# Side-chain replacements at a nanobody interface with Q9FT69

This site on the protein with UniProt accession Q9FT69 poses a mixed chemical problem. Its helices set leucine and isoleucine among charged and hydroxyl-bearing side chains, while a strand and nearby loops add aromatic rings and exposed backbone. A binder has to cover the nonpolar surface without leaving buried polar groups unpaired.

Target sequence: LSTWVAHKDCLVLAATGSGKSLCFQIPALLTGKVVVVISPLISLMHDQCLKLSRHKVSACFLGSGQLDNCIEEKAMQGMYQIIYVCPETVVRLIKPLQKLAKTHGIALFAIDEAHCVSKWGHDFRPHYRKLSVLRENFCASNLEFLEYDVPIMALTATATVNVQEDILESLHLSKET

Starting nanobody (VHH): QLQLVETGGGLVKPGGSLRLSCVVSGFTYSHYAMAWVRQAPGKELEWVSGISPSGGRIYYKDSVKGRFTISTDNAKNTLYLQMSSLKPEDTAVYYCARYSKDWTRTMFDYWGQGTQVTVSS

Predicted complex (target, then binder):
């Protein structure tokens, strides 16, 4: 969490069930800005939205599995503090998300199950390799209204050194020196 | 007065089948998307499947896809979950739930009491 406050990218390695999702949920609550979470599975997004709903945090998911056609428009209007989105959908929504960052602010992008980017991991998903567009499209050099790059938080419960390095390289995460 | 009442749970051996029913009263059933959500002992709530009001869009958790079938009978205001090839990890209390139309407040606005499914040899 301190890495996010310093406006820097990070890789979070935490066991399943250890409260890993709090790492991106707390910034949304503290700043009042939107947090966008990339997640690989409909069921994971459902479960996270359900948990947040029970704690009265406004959240939604976008993409495959969404049964309500109006949710995406409401999300881009800033109605939800936390937006879960599948990898292919976030790529489609780059321009609306840039507008959302301008009007309401995006505190960070969280890439959950980040090991999915690596062919060395047990759950490779090709659409995760395209997530480097987040860095490219949400950096201060390319968007005049940004004072700093929108931080990218990559999260995984399981990652060997090879997978960790692949995550950092493939997602173009800035390495703190 | 709105009610969701689940039935059909029970004890079954691995590989067996059960059909859960959720009878809905107190609202216009055909206007709401519905879901099955389960909770294993000591675990968090887990979404299993969802169905659009028309029944035209259906989604499943990957681990149950091909084994479970969600369906609806709008004439009887009843939501179903046909479960086959049951595994011990499917053991849980199964709830039917109604998706809210206002997710800024809550995702599911009404829940049934739940029905126990136990898969054990």
């Amino acid at each position: 969490l301190s890495t996010w406050v310093a406006h820097k990218d990070c890789l979070v390695l935490a066991a399943t069930g250890s409260g890993k999702s709090l790492c991106f949920q707390i910034p949304a609550l503290l700043t009042g800005k939107v947090v966008v979470v990339i997640s690989p599975l409909i069921s994971l997004m459902h479960d996270q939205c359900l948990k947040l709903s029970r704690h009265k945090v406004s959240a939604c998911f976008l993409g495959s599995g969404q049964l309500d056609n109006c949710i995406e428009e409401k999300a881009m209007q800033g109605m939800y503090q936390i937006i879960y989105v599948c990898p292919e959908t976030v790529v489609r929504l780059i321009k609306p998300l840039q507008k959302l960052a301008k009007t309401h602010g995006i505190a960070l992008f969280a890439i959950d199950e980040a090991h999915c980017v690596s062919k060395w991991g047990h759950d490779f998903r090709p659409h995760y390799r395209k997530l480097s567009v987040l860095r490219e499209n949400f950096c201060a050099s390319n968007l005049e209204f940004l004072e700093y790059d929108v931080p990218i938080m990559a999260l995984t419960a399981t990652a060997t050194v090879n997978v960790q390095e692949d995550i950092l390289e493939s997602l173009h995460l800035s390495k703190e020196t | 007065q709105l009610q969701l009442v689940e039935t059909g749970g029970g004890l079954v051996k691995p590989g067996g089948s059960l059909r859960l029913s959720c009878v809905v009263s107190g609202f216009t059933y055909s206007h709401y998307a519905m879901a099955w959500v389960r909770q294993a002992p000591g675990k968090e709530l887990e979404w299993v499947s969802g169905i659009s009001p028309s029944g035209g869009r259906i989604y499943y958790k990957d681990s149950v896809k091909g084994r479970f079938t969600i369906s609806t009978d709008n004439a009887k205001n009843t939501l179903y979950l046909q479960m086959s090839s049951l595994k011990p990890e499917d053991t849980a209390v199964y709830y039917c739930a109604r998706y809210s139309k206002d997710w800024t407040r809550t995702m599911f606005d009404y829940w049934g009491q739940g029905t126990q499914v136990t898969v054990s040899s």

All structures and binding outcomes here are predictions drawn from a modelled interface, and none is measured. Numbering runs sequentially along each chain and follows no antibody scheme. Residues belong to the binder unless identified as the target's.

## 1. Positions 29 and 106

With phenylalanine in place of Tyr29 and serine in place of Thr106, the candidate is predicted to bind worse than the starting design, which remains the incumbent. Position 29, in CDR1, makes no lasting target contact with either ring. In CDR3, Thr106 hydrogen-bonds to target Ser53, whereas serine only grazes it. Threonine's methyl group may help orient the hydroxyl, although this replacement is not tested alone.

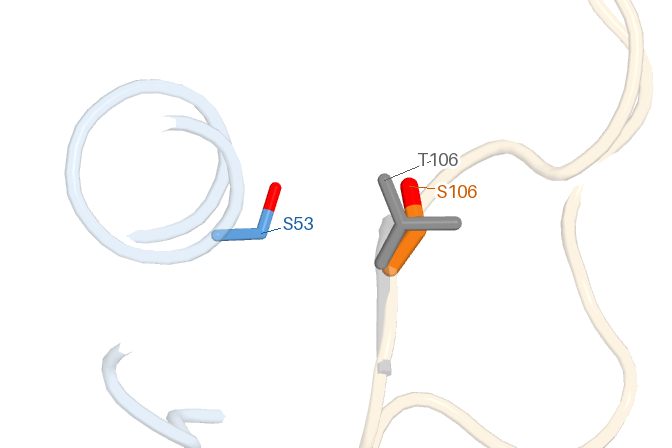
Serine in place of Thr106 beside target Ser53, with the old side chain gray, the new one orange and the target blue. In every panel, a dashed line is a polar contact in that particular model; the description keeps to bonds found in a majority of the models.

## 2. Positions 59 and 107

Leucine in place of Tyr59 and serine in place of Met107 are predicted to weaken binding greatly, and both are discarded. In the incumbent, Tyr59 of CDR2 rests against target Ile42, Gly65 and Leu67. Met107 of CDR3 covers target His46, Cys49 and Leu50 and makes a backbone hydrogen bond to target Ser53. Smaller side chains plausibly leave these patches underfilled, but the candidate cannot be placed reliably on the target, so its contacts are unknown.

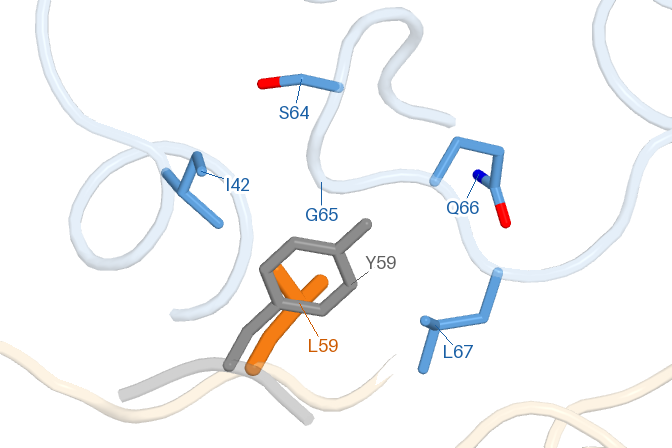
Leucine in place of Tyr59, with target Ile42 and Ser64 through Leu67.

## 3. Positions 50 and 52

Aspartate in place of Gly50 and tyrosine in place of Ser52 leave the candidate behind the incumbent in the prediction. Both new CDR2 side chains lie against target Leu67, which their predecessors only brush, and Asp50 hydrogen-bonds to target His46. However, that histidine loses its hydrogen bond with Trp47 and its packing with Tyr99. The disturbance may outweigh the gains, which include a salt bridge from Lys61 to target Asp47.

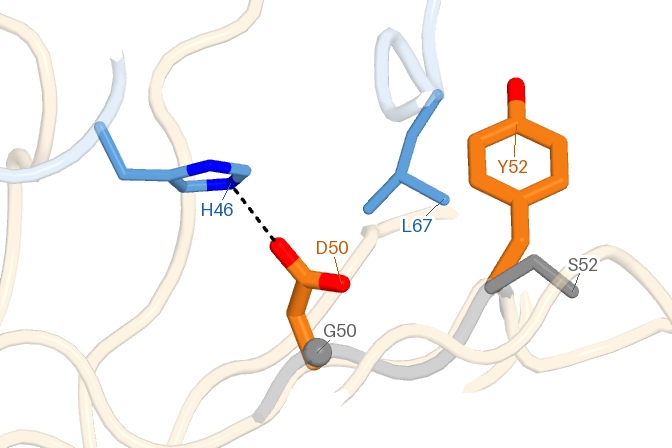
Aspartate in place of Gly50 and tyrosine in place of Ser52, with target His46 and Leu67.

## 4. Positions 29 and 105

With phenylalanine in place of Tyr29 and asparagine in place of Arg105, predicted binding is reduced, and the incumbent stands. Position 29 remains without a stable contact, and either side chain at CDR3 position 105 merely skims target Ser53. Trp103 gains packing against target Gln66, as in candidate 1. These contacts do not explain the decline.

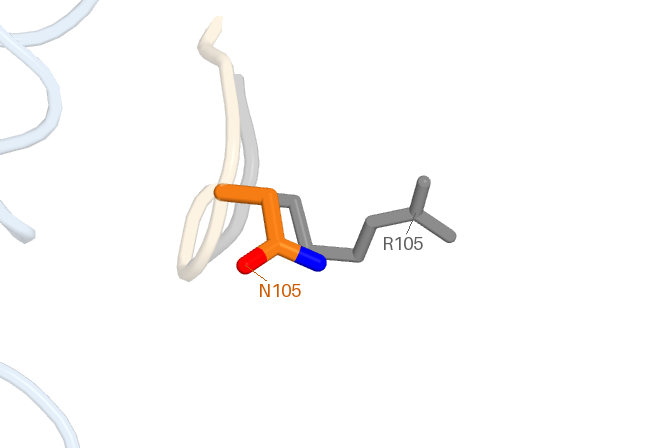
Asparagine in place of Arg105, with no target residue near enough to draw.

## 5. Positions 29 and 61

Phenylalanine in place of Tyr29 and proline in place of Lys61 are predicted to improve binding, making this candidate the incumbent. Framework Lys61 lies against target Ser43, which proline scarcely reaches, while Phe108 gains packing against target His46. Proline restricts the backbone and might subtly adjust how the binder sits. Phe29 also occurs in two unsuccessful candidates, but neither replacement is isolated.

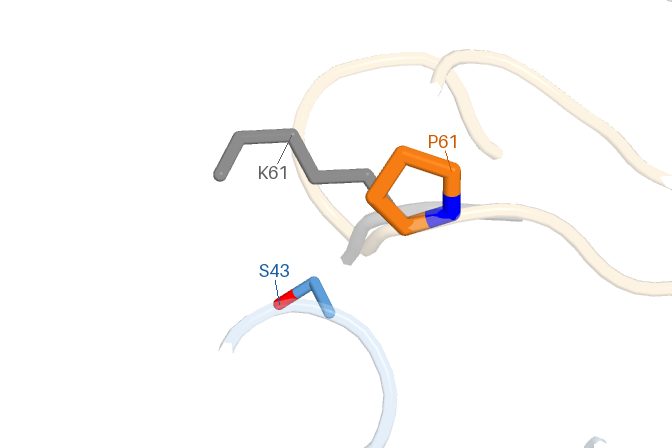
Proline in place of Lys61, with target Ser43.

## 6. Positions 61 and 110

A candidate with lysine in place of Pro61 and valine in place of Tyr110 comes out slightly behind in the prediction and is set aside. Lysine recovers its contact with target Ser43, and Phe108 loses its packing against target His46. CDR3 position 110 has no persistent target contact in either form, so any effect there is probably indirect.

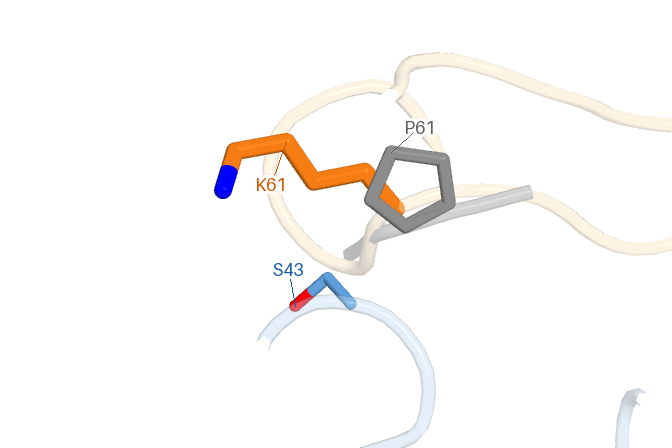
Lysine in place of Pro61, with target Ser43.

## 7. Positions 54 and 61

Glycine in place of Ser54 and lysine in place of Pro61 are predicted to impair binding, so the incumbent is retained. Again, Lys61 meets target Ser43 while Phe108 parts from target His46. Neither residue at position 54 engages the target steadily, although glycine could make CDR2 more flexible and costlier to order.

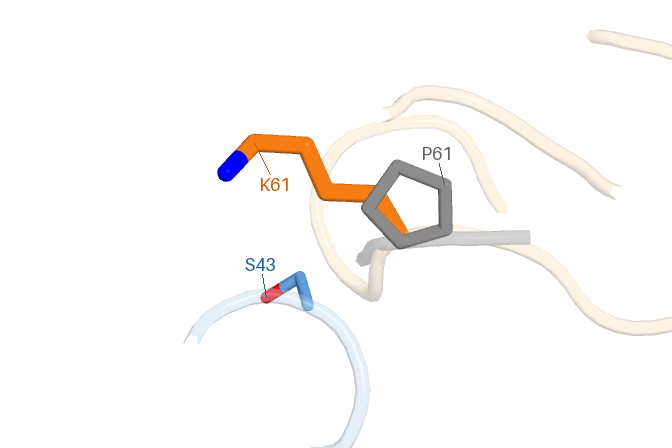
Lysine in place of Pro61, shown beside target Ser43.

## 8. Positions 33, 61 and 106

With asparagine in place of Ala33, lysine in place of Pro61 and valine in place of Thr106, predicted binding is essentially unchanged, and the incumbent stays. Asn33 in CDR1 rests on target Leu67 as alanine does, and Lys61 brings the same exchange of contacts as before. Valine keeps threonine's branched shape but lacks its hydroxyl, and the hydrogen bond to target Ser53 disappears. That bond seems dispensable here, unless another replacement compensates.

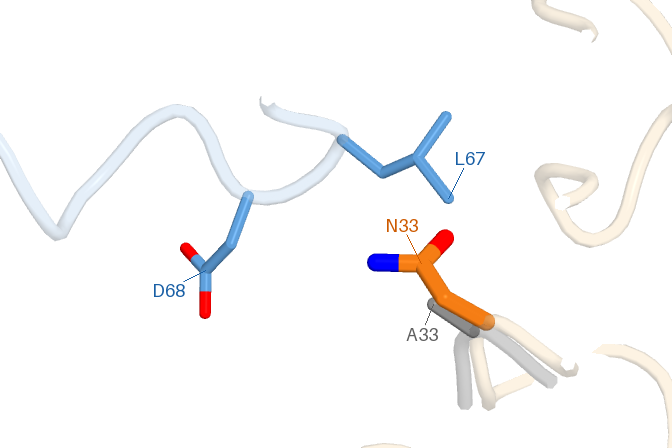
Asparagine in place of Ala33, with target Leu67 and Asp68.

## 9. Positions 31, 61 and 105

Tryptophan in place of His31, lysine in place of Pro61 and lysine in place of Arg105 are predicted to weaken binding slightly, and none is adopted. The larger CDR1 ring finds no stable partner on the target, and Lys105 only brushes target Ser53. Lys61 regains target Ser43, but the lost packing between Phe108 and target His46 may contribute to the small decline.

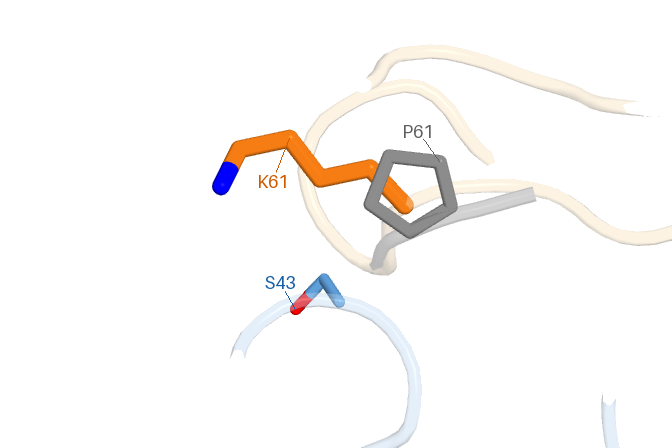
Lysine in place of Pro61, drawn with target Ser43.

## 10. Positions 50, 61 and 105

With serine in place of Gly50, arginine in place of Pro61 and lysine in place of Arg105, the candidate comes out ahead in the prediction and becomes the incumbent. Unlike proline, Arg61 lies against target Ser43 and forms a salt bridge with target Asp47. Ser50 makes only glancing contact with target His46 and Leu67, and Lys105 has no steady partner. The charge pair may offset the loss of Trp47's hydrogen bond to target His46 and Tyr99's packing against target Leu67, but the gain belongs to the combination.

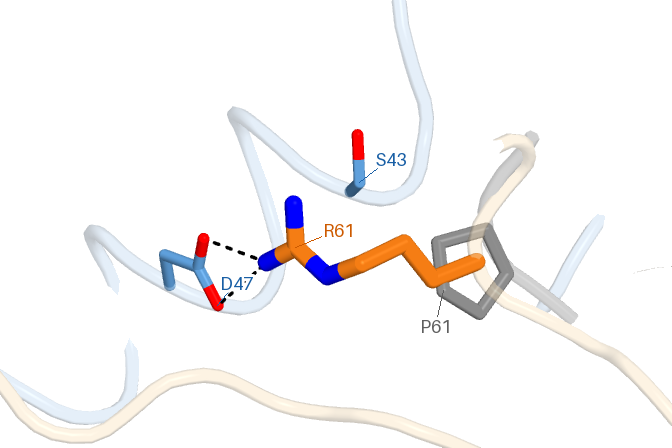
Arginine in place of Pro61, with target Ser43 and Asp47.

## 11. Positions 50, 52, 103, 104 and 107

This candidate has tyrosine in place of Ser50, valine in place of Ser52, leucine in place of Trp103, tryptophan in place of Thr104 and histidine in place of Met107. It is predicted to bind far worse and is discarded. In the incumbent's CDR3, Trp103 covers target Cys60, Phe61, Ile71 and Tyr80, Thr104 meets target Met79 and Tyr80, and Met107 lies along a target helix. Reshaping all three while enlarging CDR2 residues probably spoils the fit, but no dependable model of the complex emerges to locate the fault.

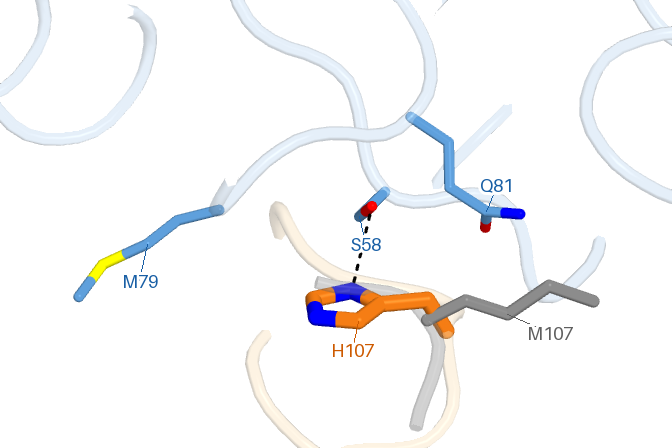
Histidine in place of Met107, with the old binder laid onto the new pose and target Ser58, Met79 and Gln81 drawn.

## 12. Positions 31, 33, 52, 54 and 65

This candidate has serine in place of His31, asparagine in place of Ala33, asparagine in place of Ser52, lysine in place of Ser54 and glutamine in place of Lys65. Predicted binding is slightly improved, and all five pass into the new incumbent. Position 33 still rests on target Leu67, and position 52 still grazes it. Positions 31 and 54 and framework position 65 remain without stable target contacts. The contacts offer no explanation for the gain.

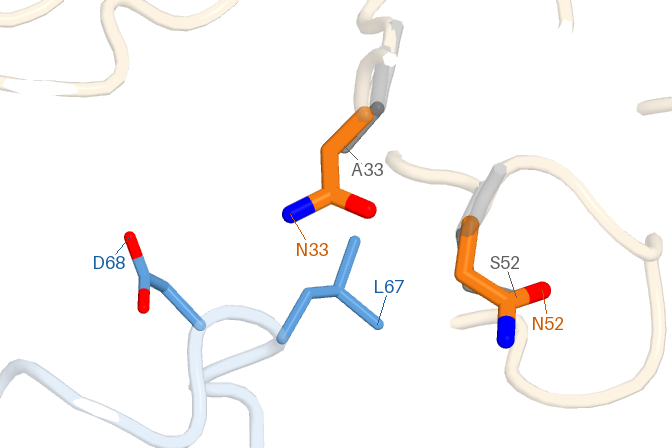
Asparagine in place of both Ala33 and Ser52, with target Leu67 and Asp68.

## 13. Position 103

Asparagine in place of Trp103 is predicted to impair binding, so tryptophan stays. Asparagine hydrogen-bonds to target Asp68 and Tyr80 and still meets target Ile71, but gives up packing against target Cys60, Phe61 and Tyr80. Elsewhere, Thr104 gains a backbone hydrogen bond to target Ser58, Trp47 leaves target Ile42, and Glu46 approaches the like-charged target Asp47. This lone replacement suggests that the added hydrogen bonds do not repay the loss of the indole's broad surface.

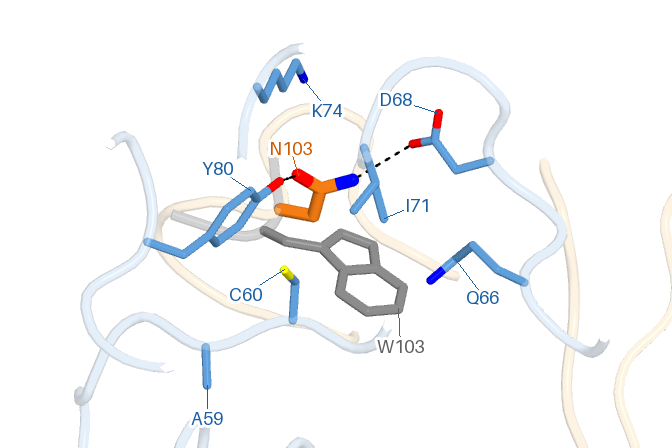
Asparagine in place of Trp103, with target residues including Cys60, Asp68, Ile71 and Tyr80.

## 14. Positions 103 and 106

With phenylalanine in place of Trp103 and histidine in place of Thr106, the candidate is predicted to bind worse, and the incumbent holds. Phenylalanine keeps tryptophan's partners with a smaller ring, while His106 loses the hydrogen bond to target Ser53. Other contacts shift too: Glu44 gains a salt bridge with target Arg54 as Leu45 withdraws from it, and Arg57 loses its bond to the backbone of target Gln66. Either replacement could be responsible.

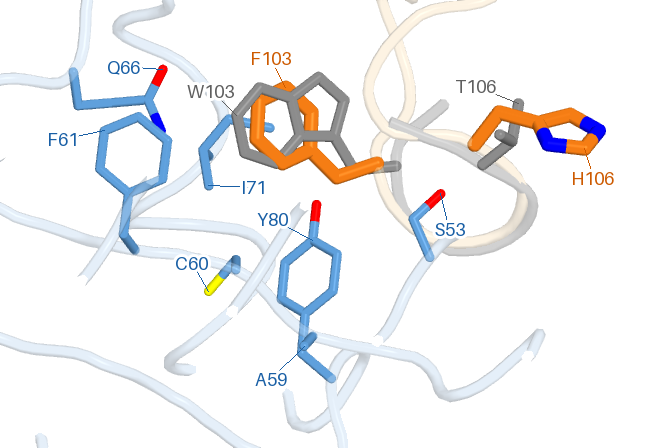
Phenylalanine in place of Trp103 and histidine in place of Thr106, with target residues including Ser53, Cys60, Phe61, Ile71 and Tyr80.

## 15. Positions 52, 61 and 105

Serine in place of Asn52, lysine in place of Arg61 and arginine in place of Lys105 leave predicted binding about the same, and the incumbent is kept. Contacts at positions 52 and 105 remain marginal or absent. Lys61 only skims target Ser43 and Asp47, so the salt bridge is lost, and Trp47 leaves target Ile42. Tyr59 may compensate through new packing against target Ser64 and a hydrogen bond to that residue's backbone.

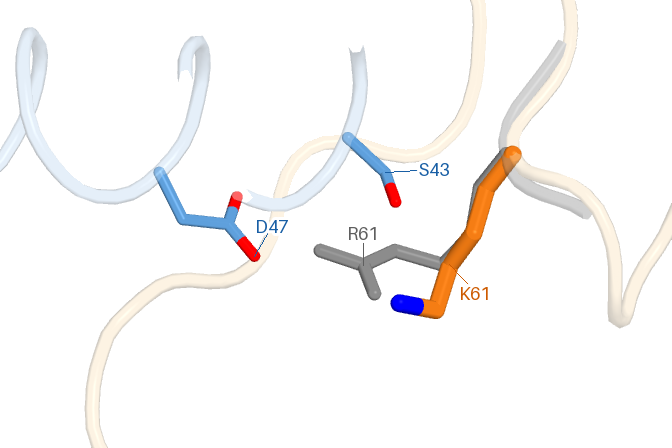
Lysine in place of Arg61, with target Ser43 and Asp47.

## What the predictions favor

Candidate 12 is the best design overall and is predicted to bind far better than the start. It carries Phe29, Ser31, Asn33, Ser50, Asn52, Lys54, Arg61, Gln65 and Lys105.

Final sequence: QLQLVETGGGLVKPGGSLRLSCVVSGFTFSSYNMAWVRQAPGKELEWVSSINPKGGRIYYRDSVQGRFTISTDNAKNTLYLQMSSLKPEDTAVYYCARYSKDWTKTMFDYWGQGTQVTVSS

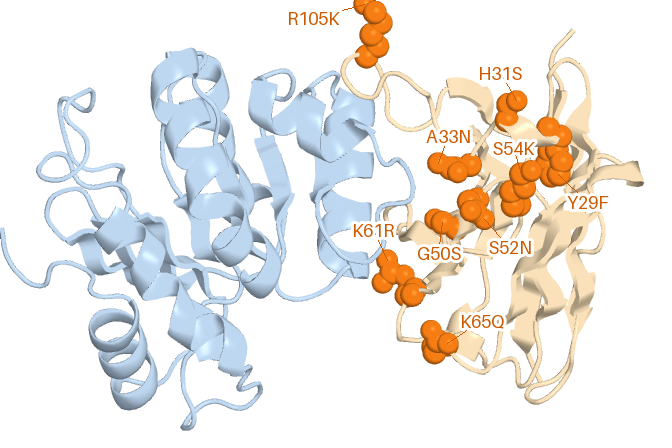
The final complex, with the target pale blue, the binder pale orange and side chains that differ from the start as orange spheres.

The predictions favor broad nonpolar coverage supported by polar contacts. The clearest preference is for a large aromatic side chain, Trp103, over target Cys60, Phe61, Ile71 and Tyr80. Combined replacements also support keeping aromatic Tyr59 against target Leu67, compact Thr104 beside target Met79, and long, nonpolar Met107 across target His46, Cys49 and Leu50. Leu45, Trp47, Tyr99, Phe108 and Trp111 cover the target's helical surface, Glu44 pairs with target Lys51, and Arg57 hydrogen-bonds to a target loop, although none of these is varied.

Arginine at position 61 suits target Asp47, and threonine at 106 suits target Ser53, but candidates lacking either interaction can draw level. The predictions disfavor a small polar residue at 103, shrinking 59 and 107 together, and the pairing of Asp50 with Tyr52, which adds contacts while displacing others around target His46.